Side-chain swaps in a minibinder against the methyltransferase RsmD

The binder covered a largely helical surface of RsmD, the bacterial 16S rRNA (guanine(966)-N(2))-methyltransferase, where a patch of phenylalanine, proline and methionine side chains lay among polar and charged residues. The 66-residue binder met it with two helices. All structures and binding outcomes were computed, not measured.

Target sequence: MRVISGSAKGSILAGFPGKDIRPTSDRIREAIFSILYSRLGGMAGKKVLDLFAGTGAMGIEALSRGAAEAWFVERSCQAVALIRKNLGHCRLENAARILAEEATASLPLLRGNRFDLIFVDPPYGENFLPPVLTMIDDGGLLSEKGVVCAEGGKKDQVPEAFGSLIRFKMNTYGSTVIHFFCHLPEKD

Starting binder: SKKKRIKRSIRRIIRYIRSALILIKMYFELKREGKGSYALEAYLNIIIHLKNEIKEGYKVLKELLQ

Folding the sequences together gives this model.
């Protein structure tokens, strides 16, 4: 897996031992950022949250493309170490913050912060997206013009709306489904 | 302005109730299907959080109606 664009373009990110190399994951990540650019107008000045961060690939890509900061949430000590290693390799550590917490436990701790871009990539097939999206809305974590980019499996049940969050796009790539949410305009 | 705050408080409580009911339904569906305890725990924790927000919303509403 490599950084596709920006200041760290071409950097190879360390992964978990024994993990399959999937050429299509780079293509999916490129497609995601193409959609995000058309919606957000670019990464410059943006504040990013990478929930279920894993190796940090999504947050690191955003930082490489010019995001002002990215917060990485990951409970696994092994994954936290990988995120730190990858940030250092890309020379992006100064714009990063790592929260070593389980994702749903982290959401109350993040209240008061507003993110322009939130990545949510939980384990597939467990239907994690509904409670996480509910908490993102409840906590006011998404900025007014922000986007939530949520990954799930084909069998996950994901409602179209969570309070003020509404899905505006849904793309399928094999067994992977990418859901994009934004705020509905307030009418009152 | 007090009338607007009361309306806003009621809408917030209703929104929390709706969200909690959706998650409760999905929680029991996942439990019936034998899904892993990690996902079920996440659902339960968020449902409990929403319950507490409903209780706090009711307290705020009571104070506004005095």
């Amino acid at each position: 897996m490599r950084v596709i664009s920006g200041s760290a373009k071409g950097s190879i990110l360390a992964g978990f031992p024994g993990k399959d190399i999937r050429p299509t994951s780079d293509r999916i990540r490129e497609a995601i950022f193409s959609i995000l650019y058309s919606r957000l107008g670019g990464m410059a000045g943006k504040k990013v949250l990478d929930l279920f961060a894993g190796t940090g690939a999504m947050g690191i890509e955003a930082l490489s493309r010019g995001a002002a900061e990215a917060w990485f949430v990951e409970r696994s000590c092994q994954a936290v170490a990988l995120i730190r290693k990858n940030l250092g390799h890309c020379r992006l550590e100064n714009a990063a913050r790592i929260l070593a917490e389980e994702a749903t436990a982290s959401l109350p701790l993040l209240r008061g912060n507003r993110f322009d871009l939130i990545f949510v990539d939980p384990p597939y097939g467990e239907n994690f997206l509904p409670p996480v999206l509910t908490m993102i809305d409840d906590g006011g974590l998404l900025s007014e013009k922000g986007v939530v980019c949520a990954e799930g499996g084909k069998k996950d049940q994901v409602p179209e709306a969570f309070g003020s969050l509404i899905r505006f796009k849904m793309n399928t790539y094999g067994s992977t489904v990418i859901h994009f949410f934004c705020h509905l305009p307030e009418k009152d | 302005s007090k009338k607007k705050r009361i309306k806003r408080s009621i809408r917030r409580i209703i929104r929390y109730i709706r969200s909690a009911l959706i998650l409760i339904k999905m929680y029991f569906e996942l439990k019936r299907e034998g899904k892993g305890s990690y996902a079920l725990e996440a659902y339960l924790n968020i449902i409990i959080h929403l319950k507490n927000e409903i209780k706090e919303g009711y307290k705020v509403l009571k104070e506004l109606l005095q």

Each step made swaps in the parent, the best binder up to that point.

Step 1. With leucine 23 changed to lysine, tyrosine 38 to leucine and alanine 39 to glycine, the complex was predicted to be less stable. Binder Leu23 had rested on target Pro130, Pro131 and Thr134, while Tyr38 had hydrogen-bonded to target Arg75 and Glu102. The variant could not be placed reliably, perhaps because it brought charge to a nonpolar patch and gave up those bonds.

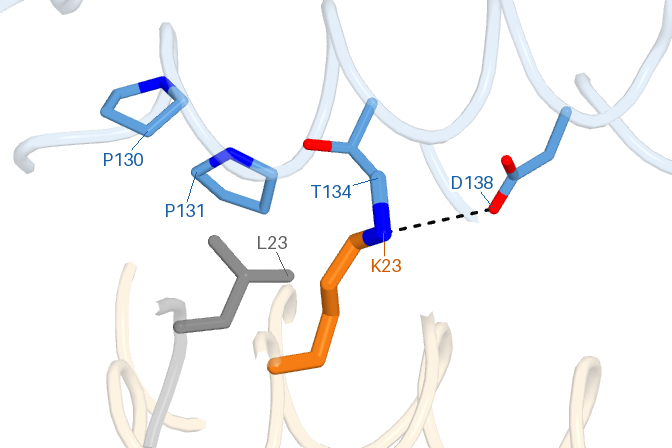
Leucine 23 to lysine beside target Pro130, Pro131 and Thr134, with the old side chain gray, the new orange and target residues blue. In every panel, a dashed line is a polar contact in that particular model; the text follows the consensus of the predictions, so the two can differ.

Step 2. The variant with tyrosine 16 to tryptophan and glutamate 53 to asparagine was predicted to bind better. Trp16 preserved a hydrogen bond to target Asp138, and Asn53 made another where glutamate had set like charges together. Relief of repulsion plausibly helped, and both swaps were kept.

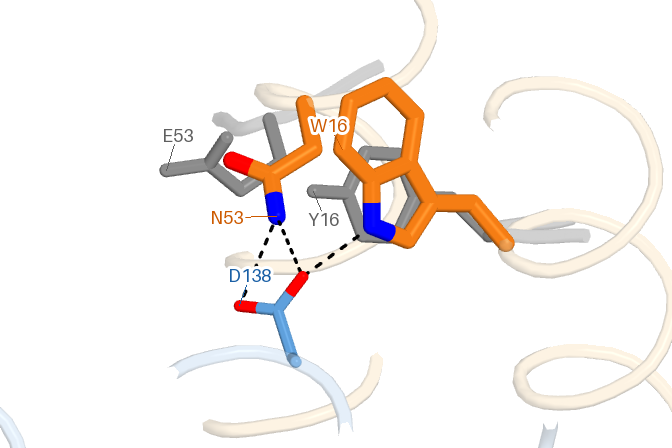
Tyrosine 16 to tryptophan and glutamate 53 to asparagine beside target Asp138.

Step 3. When tryptophan 16 to arginine and alanine 39 to isoleucine were introduced, the computed verdict was improvement. Arg16 replaced the hydrogen bond to target Asp138 with a salt bridge, while Ile39 offered target Phe128 a larger nonpolar side chain. Either could have contributed, and both passed into the parent.

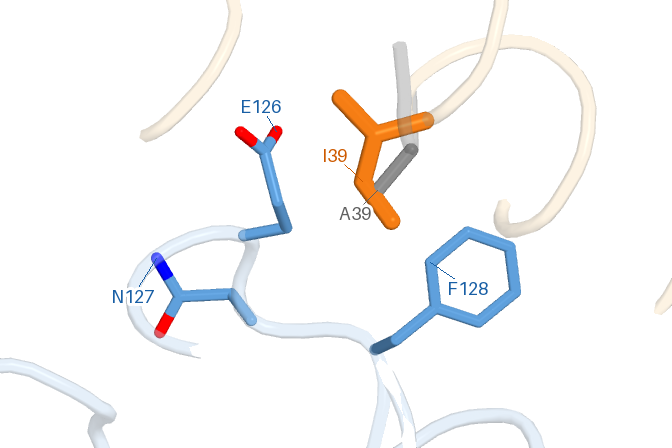
Alanine 39 to isoleucine beside target Glu126, Asn127 and Phe128.

Step 4. As for lysine 4 to glutamate and histidine 49 to phenylalanine, predicted binding ended up far worse. Binder Lys4 had only grazed target Asp188, whereas His49 had touched target Met135 and hydrogen-bonded to Asp138. Phenylalanine cannot make that bond, but without a dependable model neither swap could be blamed.

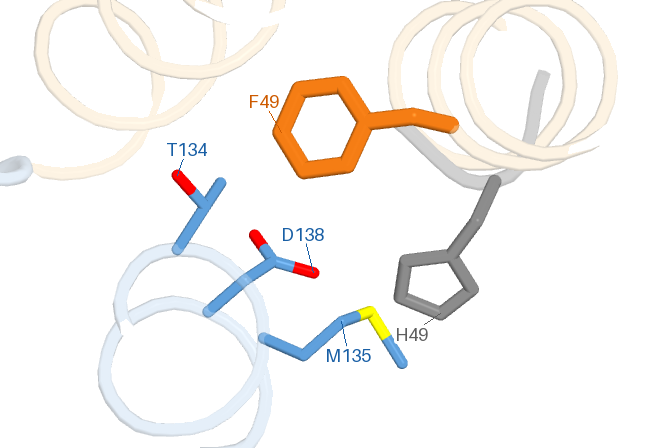
Histidine 49 to phenylalanine, overlaid on the parent's pose, near target Met135 and Asp138.

Step 5. Scoring placed lysine 35 to glutamate with tyrosine 43 to alanine far below the parent, with no trustworthy placement. Binder Lys35 had been peripheral, but Tyr43 had hydrogen-bonded to the target's Asn127 backbone and lain against Pro130 and Pro131. Losing its ring and hydroxyl seemed the likelier cause.

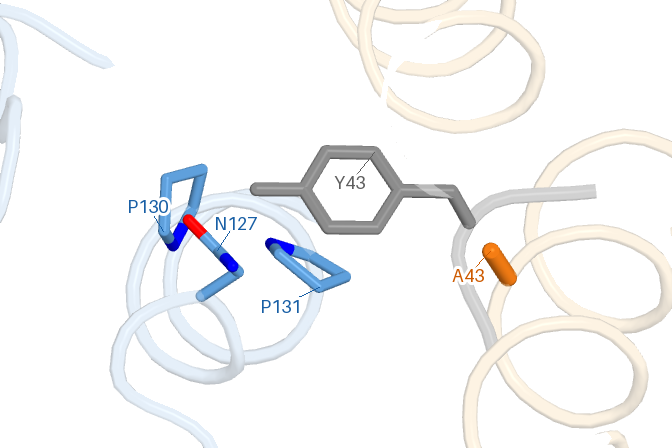
Tyrosine 43 to alanine beside target Asn127, Pro130 and Pro131.

Step 6. With arginine 15 to glutamine and isoleucine 39 to methionine in place, modelled engagement was worse than the parent's. Gln15 still touched target Gly163, but Met39 left target Phe128 for Glu126 and Asn127. That lost nonpolar contact may have outweighed new salt bridges from binder Arg8 and Arg12 to target Glu186 and Asp137, respectively.

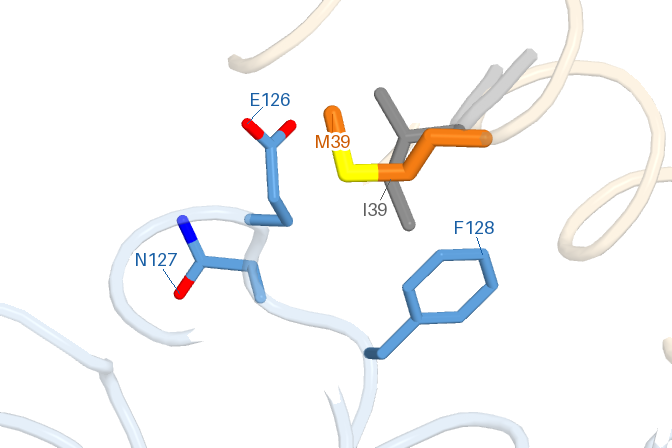
Isoleucine 39 to methionine beside target Glu126, Asn127 and Phe128.

Step 7. Once the binder acquired serine 19 to lysine, histidine 49 to phenylalanine and glutamate 63 to lysine, the complex was predicted to be far less stable. Ser19 had skimmed target Thr134 and Gly163, and Glu63 had lacked a steady partner. Crowding by Lys19 or loss of the His49 hydrogen bond was conceivable, but the pose was too uncertain to tell.

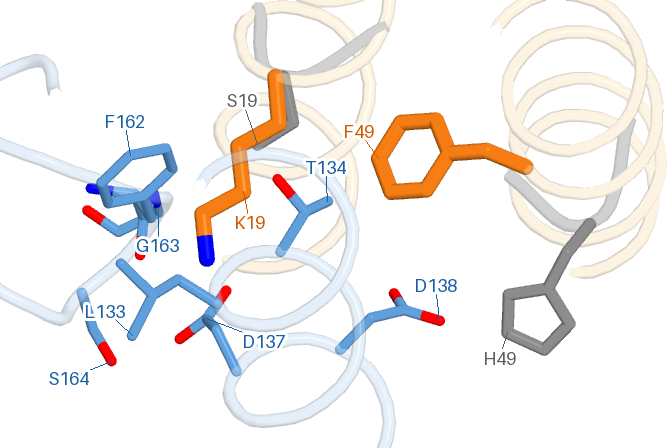
Histidine 49 to phenylalanine and serine 19 to lysine, overlaid on the parent's pose, near target Thr134, Asp138 and Gly163.

Step 8. The variant with arginine 16 to histidine and leucine 30 to proline was expected to bind far worse. No convincing complex emerged. Mostly neutral histidine would forfeit the salt bridge to target Asp138, and proline could distort the binder's first helix where Leu30 had met target Asn127.

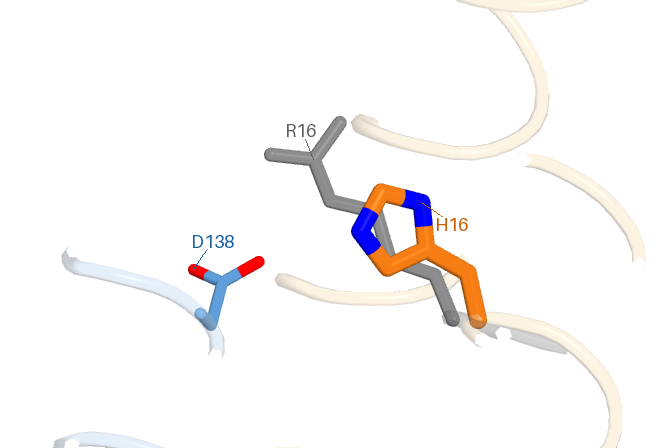
Arginine 16 to histidine beside target Asp138.

Step 9. For lysine 3 to glutamate, glutamate 41 to arginine and isoleucine 46 to alanine, the computed verdict was a large improvement, and all were retained. Binder positions 3 and 41 had no steady target contact before or after. Ala46 kept target Pro131 and Met135 but released Thr134. Its smaller size may have let the helix settle closer, although no swap was tested alone. Binder Asn45 gained a hydrogen bond to target Thr104, and Tyr38 shifted its bond from target Glu102 to Arg75.

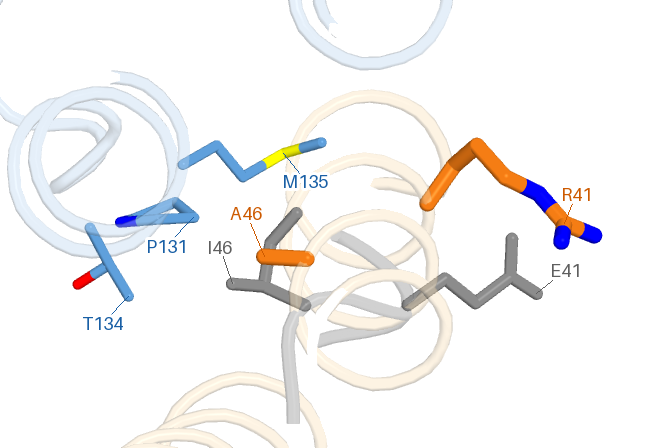
Isoleucine 46 to alanine and glutamate 41 to arginine, with target Pro131, Thr134 and Met135.

Step 10. As for isoleucine 39 to tryptophan and tyrosine 43 to glycine, predicted binding became far worse, with no reliable pose. Glycine removed the side chain that had held target Asn127 and Pro131 and may have loosened the helix. Tryptophan may also have been too bulky beside target Phe128.

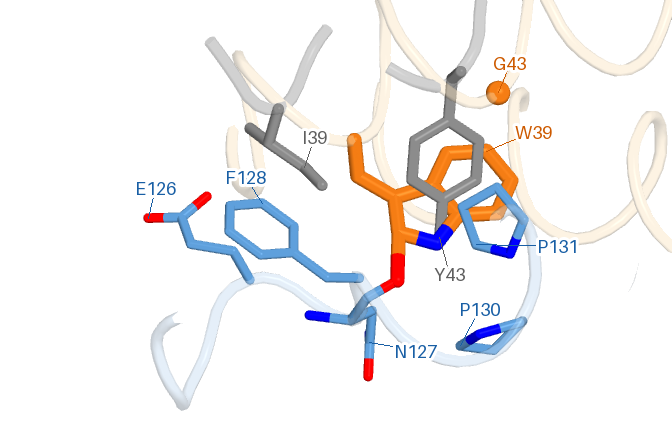
Isoleucine 39 to tryptophan and tyrosine 43 to glycine near target Asn127, Phe128 and Pro131.

Step 11. Scoring put tyrosine 38 to tryptophan, alanine 42 to phenylalanine and asparagine 53 to lysine far below the parent. Trp38 lost the hydrogen bond to target Arg75, and Lys53 the one to target Asp138. Phe42 reached beyond target Phe128 to Phe52, Glu102, Thr104 and Val132, while binder Asn45 lost its packing against Thr104. The added bulk apparently did not repay these losses.

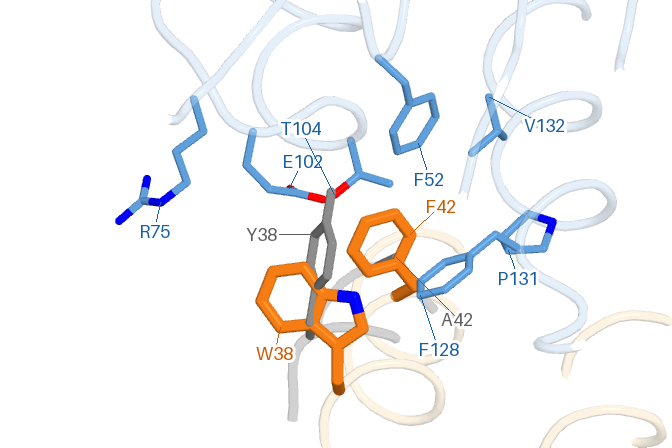
Alanine 42 to phenylalanine and tyrosine 38 to tryptophan near target Arg75, Thr104 and Phe128.

Step 12. With arginine 15 to tryptophan and histidine 49 to phenylalanine in place, modelled engagement was better, and both swaps were carried forward. Trp15 touched target Asp138 as well as Gly163. Phe49 gave up the hydrogen bond to target Asp138 but extended its packing to Pro108 and Gly139. Its earlier setbacks may therefore have reflected the accompanying swaps or the different parent.

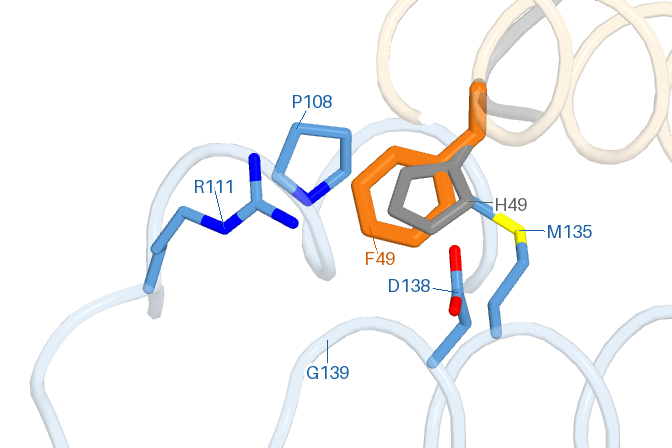
Histidine 49 to phenylalanine among target Pro108, Met135, Asp138 and Gly139.

Step 13. Given serine 19 to tyrosine, methionine 26 to tryptophan and tyrosine 43 to leucine, the complex was predicted to be far less stable, and its geometry was unresolved. Leucine could not reproduce tyrosine's hydrogen bonds to target Asn127, and the new rings may have crowded target Thr134 and Pro130.

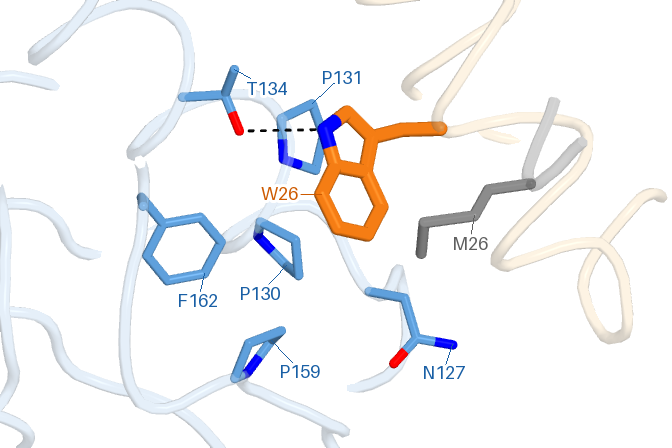
Methionine 26 to tryptophan near target Pro130, Thr134 and Pro159.

Step 14. The variant with tyrosine 38 to tryptophan and leucine 50 to phenylalanine was predicted to bind worse. Trp38 added contacts with target Phe52 and Pro123 and a hydrogen bond to Glu102, while Phe50 kept leucine's partners. However, binder Leu23 lost target Pro130 and Thr134, suggesting that the larger rings disturbed packing elsewhere.

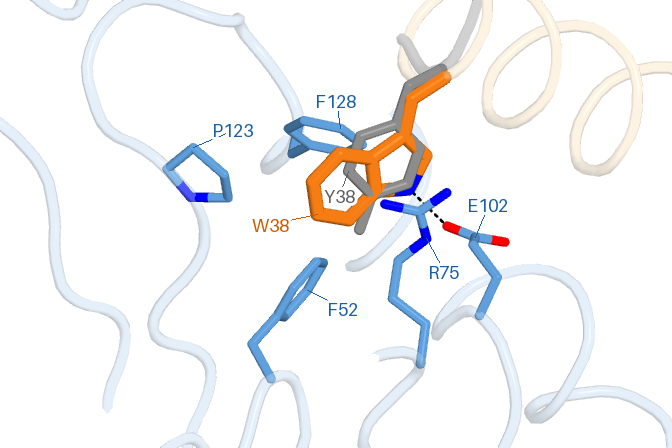
Tyrosine 38 to tryptophan among target Phe52, Glu102 and Pro123.

Step 15. When arginine 16 to tyrosine and lysine 35 to asparagine were introduced, the computed verdict was severe impairment, without a credible pose. Binder Lys35 had only brushed the target, so losing the salt bridge to target Asp138 seemed more relevant. Because the starting design had accommodated Tyr16, the contacts did not fully explain the drop.

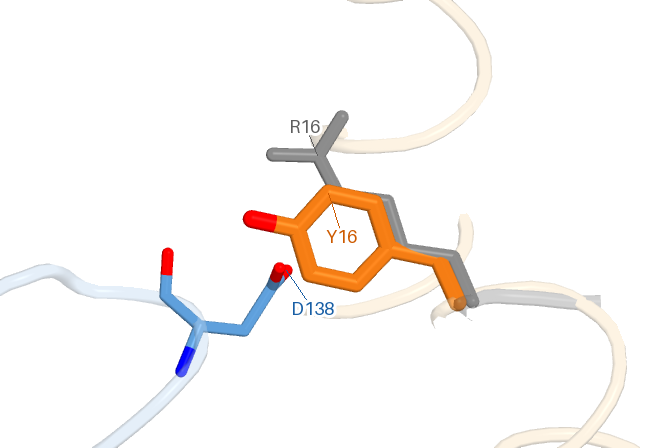
Arginine 16 to tyrosine, overlaid on the parent's pose, beside target Asp138.

Step 16. As for tryptophan 15 to asparagine, methionine 26 to tryptophan and leucine 50 to lysine, predicted binding ended up worse. Asn15 lost steady contact, although Trp26 added target Pro159. Lys50 left target Thr134 and formed a salt bridge with Asp138 as binder Arg16 lost its own, apparently sacrificing packing merely to exchange one bridge for another.

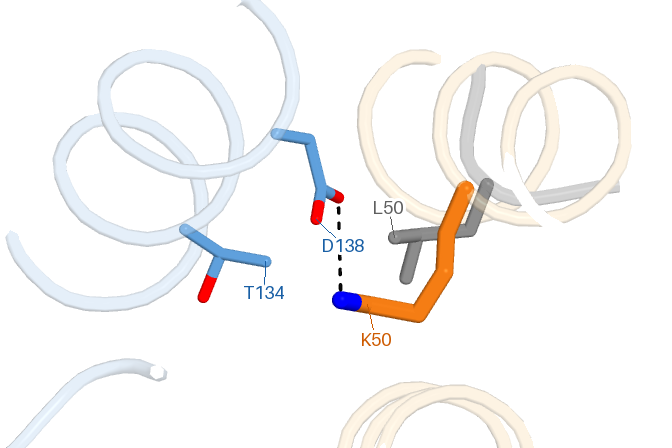
Leucine 50 to lysine beside target Thr134 and Asp138.

The best design came from step 12 and was predicted to bind far better than the start, through a confidently modelled interface. Its new residues were Glu3, Trp15, Arg16, Ile39, Arg41, Ala46, Phe49 and Asn53.

Final binder: SKEKRIKRSIRRIIWRIRSALILIKMYFELKREGKGSYILRAYLNAIIFLKNNIKEGYKVLKELLQ

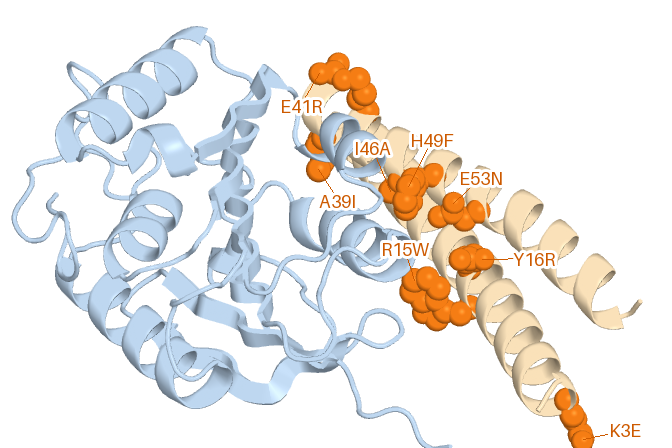
The final complex, with the target pale blue, the binder pale orange and side chains that differ from the start as orange spheres.

The predictions favored a nonpolar core bordered by polar partners, although swaps always came in groups and individual roles remained inferences. Target Asp138 was best served by arginine at binder position 16 and a neutral hydrogen-bond donor at 53, with aromatic rings at 15 and 49 and leucine at 50. The target patch from Phe128 to Met135 suited moderate aliphatic side chains at binder positions 23 and 39, alanine at 42 and 46, and tyrosine at 38 and 43. The predictions disfavored designs that replaced binder Tyr43 or Arg16, enlarged positions 19, 26, 38 or 42, put lysine at 23, 50 or 53, or introduced proline or glycine into the helices.